Scientist: A helical glutamate on ribosome hibernation promoting factor, from Myxococcia, meets all three binding loops of our starting nanobody.

The target sequence is: MQVVVTFRHMPKSGALKRYAEEKVAHAISKYFKGGEIEAHVVLWVERFWHIADFTITFKGMTAKVEERSEDMYSSIDLAMDKLERQLRRYKEKIRDHKSAPARDVAPMPTTE

The starting nanobody is: QVQLQESGGGLVQPGGSLRLSCAASGSILPIAVAGWYRQVPGKERELVATIDSADRTDFADSARGRFTISRGNAKNTVYLQMNNLKPEDTAVYYCWSFLRGPTLTLTWGQGTQVTVSS

This is the structural model for those sequences.
């Protein structure tokens, strides 16, 4: 999994970079065991708003979420909540389309 | 190639305790974020506990207050201490981790069975 974190209109922060990386990794691990996953994160400030933008690309799917608050850690958490809702809806839609058990819908890739 | 090895599972009576361990082999890269899932056959897997690189922890409601997650001194081992076990805790427990290198590498264990029964 590759994660690129970009800071705009704010100082770079190793702590925020690691927090964002680990939060997106945790969220994705709930739905995927592995594979080629890329995440692009933009963290930026506009006045008192702290904005976190996540773009996740895997196997022909792209998920994009953005959240804001007065605290960057909170904005990352809110964005992860939104991302997980999108991933859950995607998993549920595939399950509803097929009669097979959901285990095949959210694969845990190993060597494939 | 990095592999995760779980150990510490087994059969225990209700109210008992088990300590699961998860060790990364084939790499010296530190664990950035790790956790445990459990799965009962025929059901979706459940996230049990997580720990990040700043030792922030989180737990499923069913585990909170009974389970503890920690890192080993070498940063390549994660432990799940399970106390006051109940029959509902019976499942296969999988560890997972992201190893911190130039990228985050996701690795899964093969699972260890935990059975809580009289």
């Amino acid at each position: 999994m590759q994660v690129v974190v970009t800071f705009r209109h704010m100082p770079k922060s190793g702590a925020l970079k690691r927090y964002a990386e680990e939060k997106v990794a945790h969220a994705i691990s709930k739905y995927f065991k592995g594979g080629e996953i890329e995440a692009h994160v933009v963290l930026w400030v506009e006045r008192f708003w702290h904005i976190a933008d996540f773009t996740i690309t895997f196997k022909g799917m792209t998920a994009k979420v953005e959240e804001r608050s007065e605290d960057m850690y909170s904005s990352i958490d809110l964005a992860m909540d939104k991302l997980e809702r999108q991933l859950r809806r995607y998993k549920e839609k595939i399950r509803d389309h097929k009669s097979a058990p959901a285990r095949d819908v959210a694969p845990m890739p190993t060597t494939e | 190639q990095v592999q995760l090895q779980e150990s510490g599972g087994g059969l225990v009576q209700p109210g008992g305790s088990l300590r699961l361990s998860c060790a990364a082999s084939g790499s010296i890269l530190p664990i950035a974020v790790a956790g445990w899932y459990r799965q009962v056959p025929g059901k979706e897997r459940e996230l049990v506990a997580t720990i990040d690189s700043a030792d922030r922890t989180d737990f499923a409601d069913s585990a909170r207050g009974r389970f503890t997650i920690s890192r080993g001194n070498a940063k390549n081992t994660v432990y799940l201490q399970m106390n006051n076990l109940k029959p509902e805790d019976t499942a296969v427990y999988y560890c997972w981790s992201f190893l911190r290198g130039p990228t985050l590498t996701l690795t899964w264990g093969q699972g260890t069975q935990v059975t809580v029964s009289s």

Colleague: That glutamate is target E22. Every structure and every verdict on binding here comes from prediction, not measurement. Numbering runs sequentially along each chain, not by an antibody scheme. Each mutant is built on the template, the best nanobody so far, and residues are the binder's unless I assign them to the target.

Scientist: Is F98Y + L104S predicted to bind worse than the starting template?

Colleague: Yes, far worse. In CDR3, F98 rests against target M1 and A25, while L104 touches target E21 and pairs its backbone with target M1. The mutant has no reliable pose. Both mutations add polarity, which may spoil that packing.

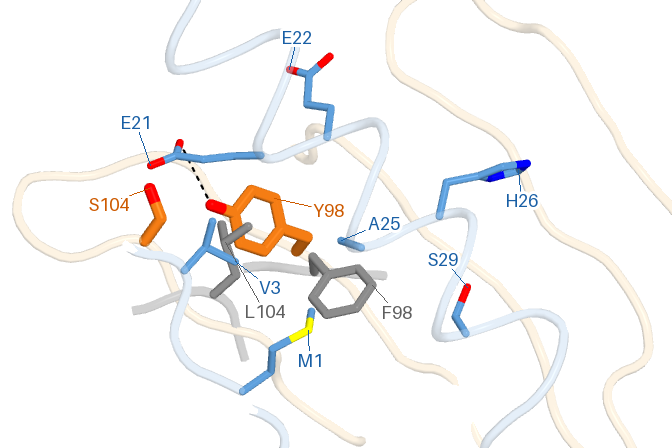
F98Y + L104S near target M1, E21 and A25, with old side chains gray, new ones orange and target residues blue. Here and below, any dashes link polar atoms that lie close in one sampled model; the text goes by what most predictions agree on, which may be fewer bonds.

Scientist: Is predicted binding better, worse or the same with D52N + L99F?

Colleague: Worse. D52 in CDR2 sits near the like-charged target E22, so neutralizing it looks attractive, and L99 in CDR3 has no consistent contact. Yet the mutant cannot be placed confidently, and the contacts don't explain why.

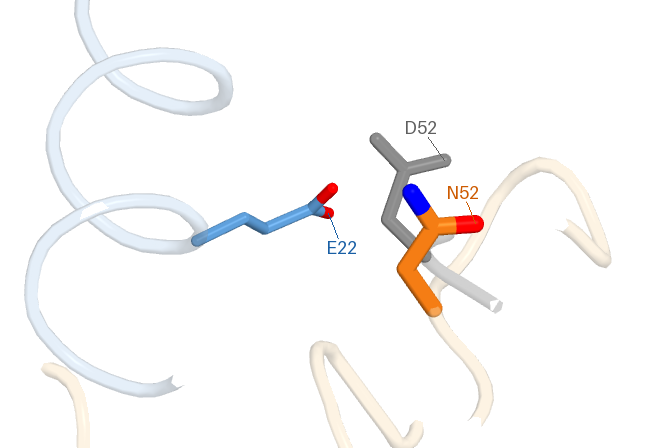
D52N beside target E22.

Scientist: Does R56K + L104F + L106Y gain or lose predicted affinity?

Colleague: It loses a great deal. In the template, R56 of CDR2 lies against target Y19, L104 against target E21 and L106 against target K33. No dependable pose emerges; perhaps two new rings crowd CDR3, or lysine misses arginine's flat packing surface.

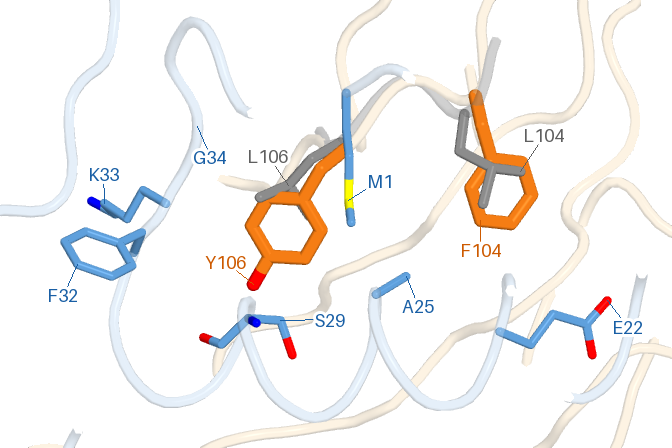
L104F + L106Y near target M1, A25 and K33.

Scientist: With F98G + L106I, would modelled binding get stronger?

Colleague: No, it would weaken. G98 makes no lasting contact, and the pose shifts. I106 takes over packing against target M1 and A25, along with L104's backbone hydrogen bond. R45 gains target K33, but A32 leaves target E22 and R56 leaves target Y19. The missing ring may be what lets the binder slide.

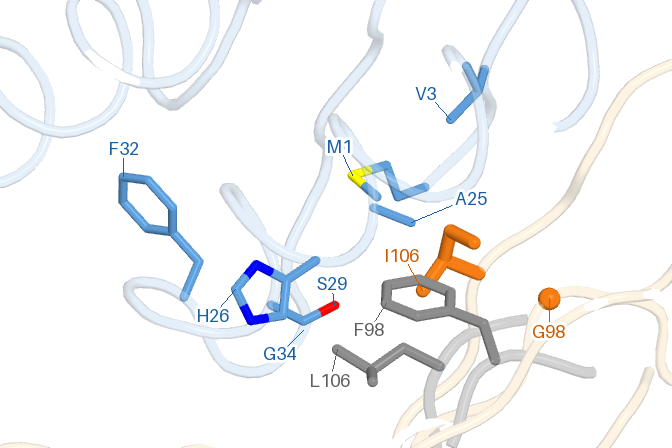
F98G + L106I near target M1, A25 and S29.

Scientist: Is V33W + T50V a stronger predicted binder than the template?

Colleague: No, far weaker. V33 in CDR1 touches target E22, and T50 in CDR2 touches target H26. Tryptophan may be too bulky here, and valine removes a hydroxyl, but the mutant's placement is too uncertain to show either effect.

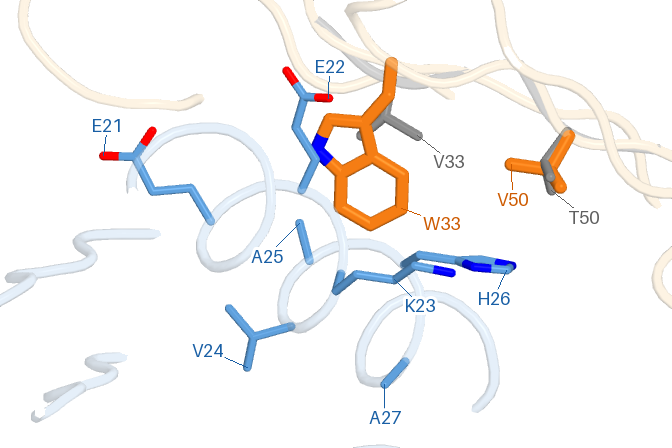
V33W + T50V near target E22 and H26.

Scientist: Is F98Y + L104W expected to bind worse than the template?

Colleague: Yes, worse. Y98 keeps target M1 and A25. W104 keeps the backbone bond and spreads its packing from target E21 onto M1, E22 and A25, while T103 loses target Q2. The larger ring may displace its neighbour, though the tyrosine could also be responsible. Broader contact need not mean a better fit.

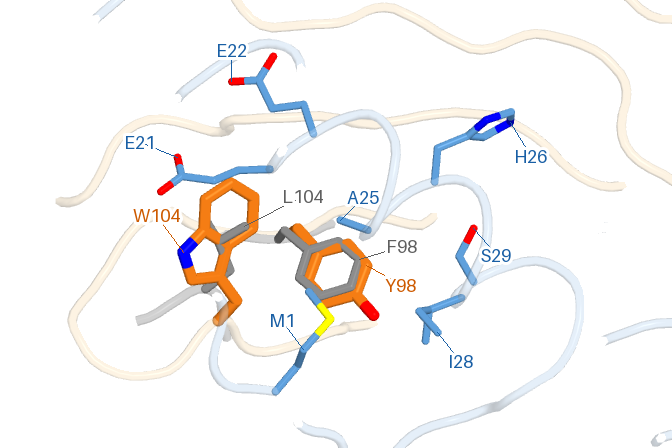
F98Y + L104W near target M1, E21, E22 and A25.

Scientist: Is R100K + T103N better, worse or the same in predicted binding?

Colleague: Much worse, with no trustworthy pose. In CDR3, R100 lies along target R18 and forms salt bridges with target E21 and E22, while T103 touches target Q2. Lysine keeps the charge but may span two carboxylates less well than arginine does. T103N could contribute too.

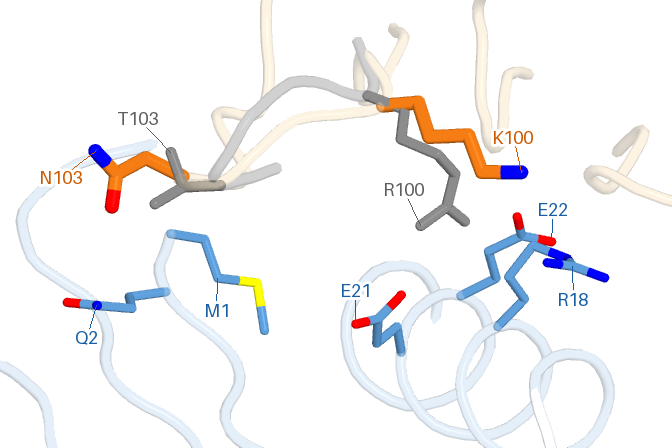
R100K + T103N near target Q2, R18, E21 and E22.

Scientist: Does T50S + D58S lose or gain computed affinity?

Colleague: It gains, and becomes the template. S50 touches target H26 as threonine did, and position 58, also in CDR2, has no stable contact before or after. A methyl group and a negative charge are gone, but the contacts don't explain the gain.

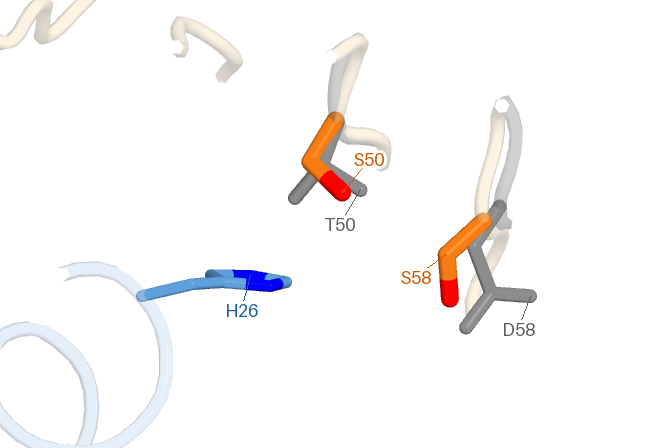
T50S + D58S with target H26.

Scientist: If the binder carried D52G + R100E, would predicted binding strengthen?

Colleague: No, it would weaken sharply, leaving no credible pose. R100E puts an acid where arginine bridged target E21 and E22. The likely repulsion may outweigh any relief from removing D52's charge.

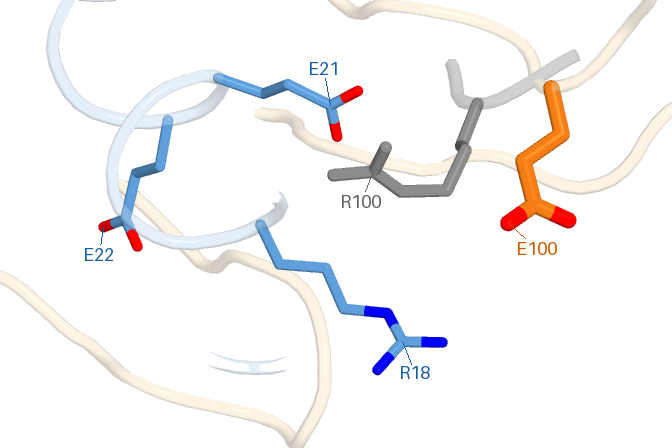
R100E near target R18, E21 and E22.

Scientist: Is S50F + D52A + L106R modelled as a stronger binder?

Colleague: No, much weaker, and its position is unresolved. A ring replaces the small serine against target H26, the acid near target E22 goes, and arginine replaces a leucine that grazes target K33. Crowding and repulsion between positive charges are both plausible.

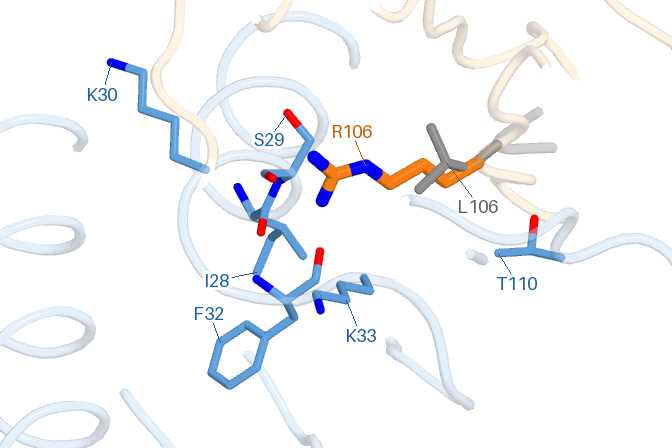
L106R near target S29, K30 and K33.

Scientist: Is S53V + T103I predicted to be worse than the template?

Colleague: Yes, far worse. S53 in CDR2 hydrogen-bonds to target E22 through both backbone and side chain, and T103 meets target Q2. Both lose their hydroxyls, and no clear pose remains. Valine's inability to make that side-chain bond is a likely factor.

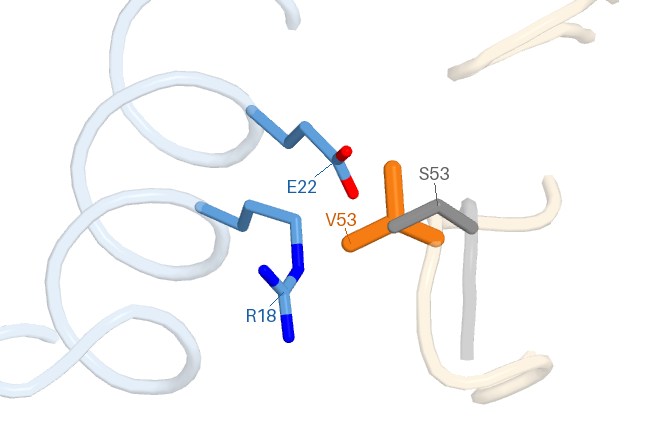
S53V near target R18 and E22.

Scientist: Does D52G + S53A come out better, worse or the same in the predictions?

Colleague: Far worse, without a reliable placement. Alanine is small but also lacks the hydroxyl that bonds to target E22, and glycine next door may loosen the loop.

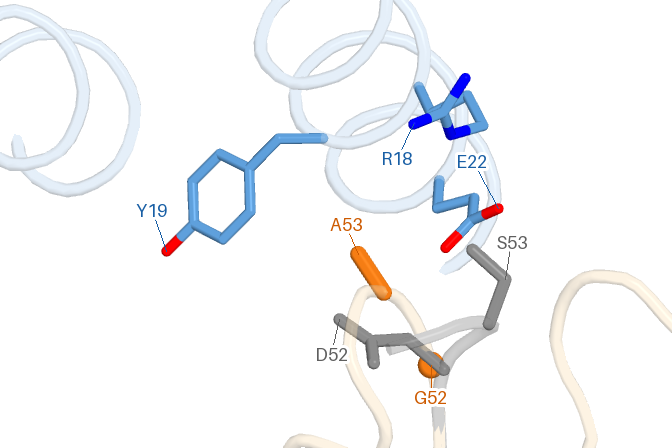
D52G + S53A near target R18, Y19 and E22.

Scientist: Is A32K + S53D expected to gain or lose affinity?

Colleague: It loses heavily. A32 in CDR1 and S53 both contact target E22. Lysine could in principle pair with that acid, but no convincing pose appears. It may be too long for alanine's space, while aspartate probably repels the glutamate.

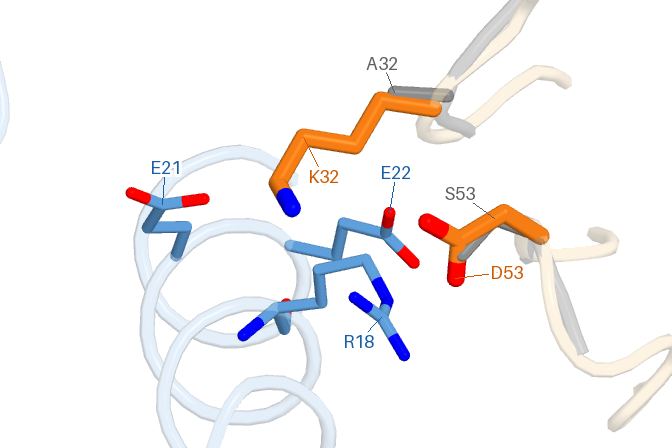
A32K + S53D near target R18, E21 and E22.

Scientist: Would S50G + D52Y strengthen computed binding?

Colleague: No, it would weaken greatly. Glycine removes the side chain touching target H26, and tyrosine brings bulk near target E22. With the pose uncertain, crowding is only a guess.

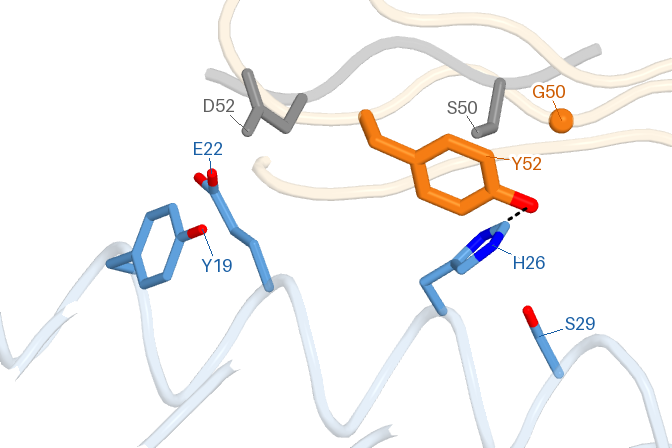
S50G + D52Y near target Y19, E22 and H26.

Scientist: Is S50D + S53E + T103L a stronger predicted binder?

Colleague: No, far weaker, with no settled pose. The serines facing target H26 and E22 become acids, and the threonine against target Q2 becomes nonpolar. With D52 still present, CDR2 probably carries too much negative charge to approach that glutamate.

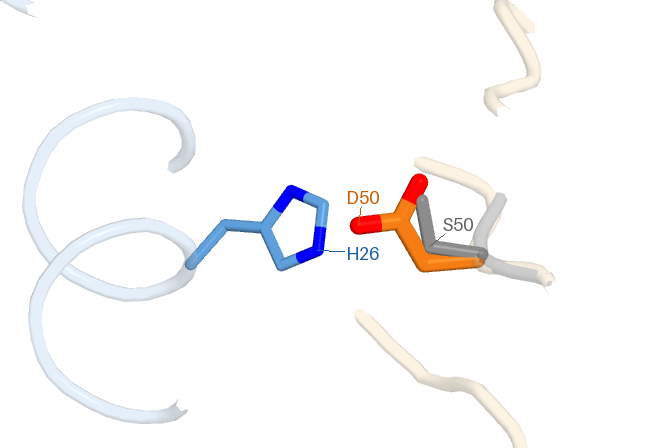
S50D beside target H26.

Scientist: Is V33I + P102A modelled as binding worse than the template?

Colleague: No, better, and both mutations carry forward. I33 keeps target E22 and, with one more carbon, also reaches target H26. Position 102 in CDR3 has no regular contact either way, and framework E44 loses its salt bridge to target K91. The added packing may explain the gain, though removing proline's constraint could also help.

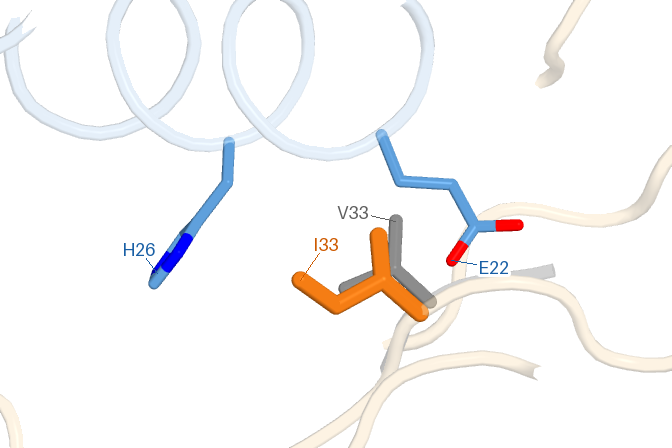
V33I beside target E22 and H26.

Scientist: Is predicted binding better, worse or unchanged with A32G + S50T + D52N?

Colleague: Much worse, and the mutant cannot be placed reliably. A32 loses the methyl that touches target E22, D52 nearby becomes neutral, and S50, which only brushes target H26, regains a methyl. Lost packing may matter, but D52N also appears in an earlier weaker mutant.

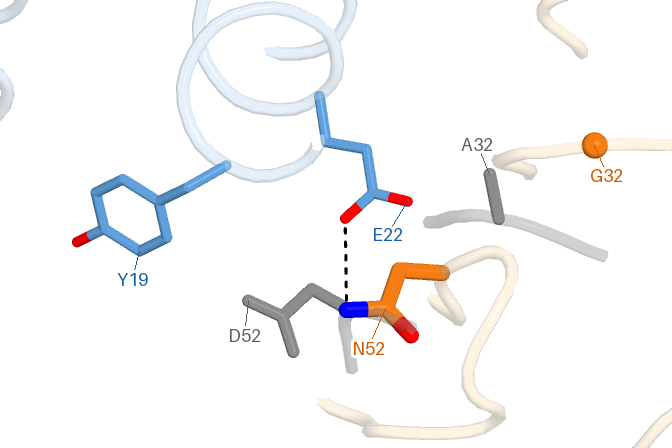
A32G + D52N near target Y19 and E22.

Scientist: Does S50T + A54G + D55G lose or gain predicted affinity?

Colleague: It gains, and becomes the template. T50 skims target H26 as serine did, positions 54 and 55 have no persistent contact before or after, and framework L47 loses target H26. The contacts offer no explanation; the glycines may let CDR2 settle while shedding a negative charge. S50T itself is evidently tolerated here.

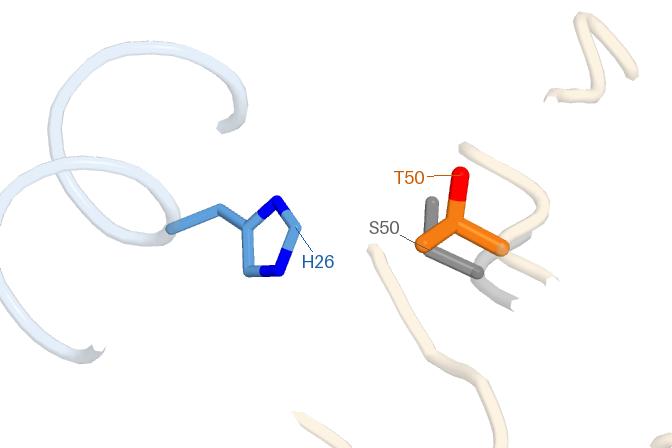
S50T beside target H26.

Scientist: With L104K + L106Q, would modelled binding get stronger?

Colleague: No, it would fall steeply, with no dependable pose. L104 lies against target E21 and bonds to the backbone of target M1, while L106 now grazes target S29. Lysine beside glutamate sounds favorable, but these CDR3 positions may need leucine's nonpolar shape more than a charge.

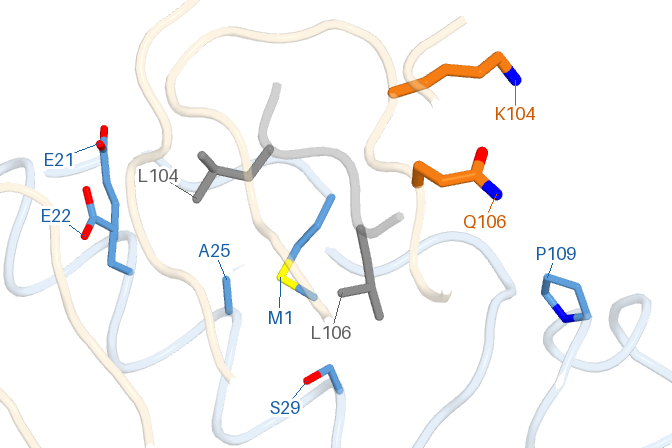
L104K + L106Q near target M1, E21 and S29.

Scientist: Which design is best overall?

Colleague: The one carrying V33I + A54G + D55G + D58S + P102A, with position 50 back at threonine. It is predicted to bind far better than the start, with a confidently modelled interface.

Its sequence is: QVQLQESGGGLVQPGGSLRLSCAASGSILPIAIAGWYRQVPGKERELVATIDSGGRTSFADSARGRFTISRGNAKNTVYLQMNNLKPEDTAVYYCWSFLRGATLTLTWGQGTQVTVSS

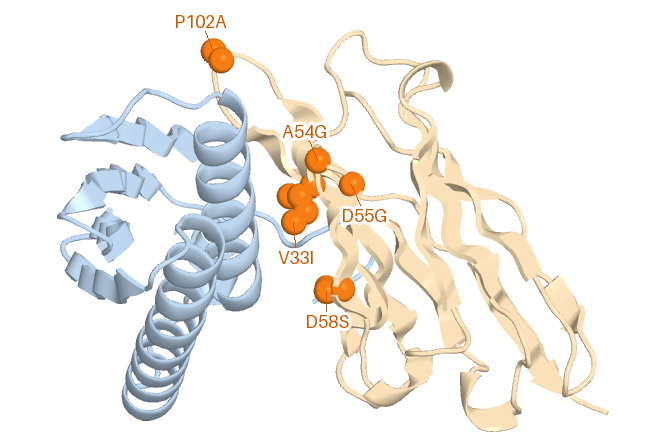
The final complex, with the target pale blue, the binder pale orange and side chains that differ from the start as orange spheres.

Scientist: What does this target want from a binder?

Colleague: The predictions favor surrounding target E22 with a small A32, an aliphatic I33 that also reaches target H26, a hydroxyl at S53, and R100 bridging target E21 and E22. Aromatic W96 and F98 cover target H26, A25 and S29. T103 and L104 hold the target's N-terminus, and R56 engages target Y19 and D77. At the edge, framework Y94 and W108 meet target T110 and M108.

They disfavor acids at binder positions 53 and 100, large rings at 33, 50 and 104, and polar replacements for L104. Every mutant replacing D52 also fares worse, despite its apparent charge conflict. Since mutations always come in groups, these assignments are inferences. Overall, the predictions favor keeping the polar contacts to target E22, adding bulk sparingly, and using small, neutral side chains at binder positions 54, 55, 58 and 102, outside the direct contacts.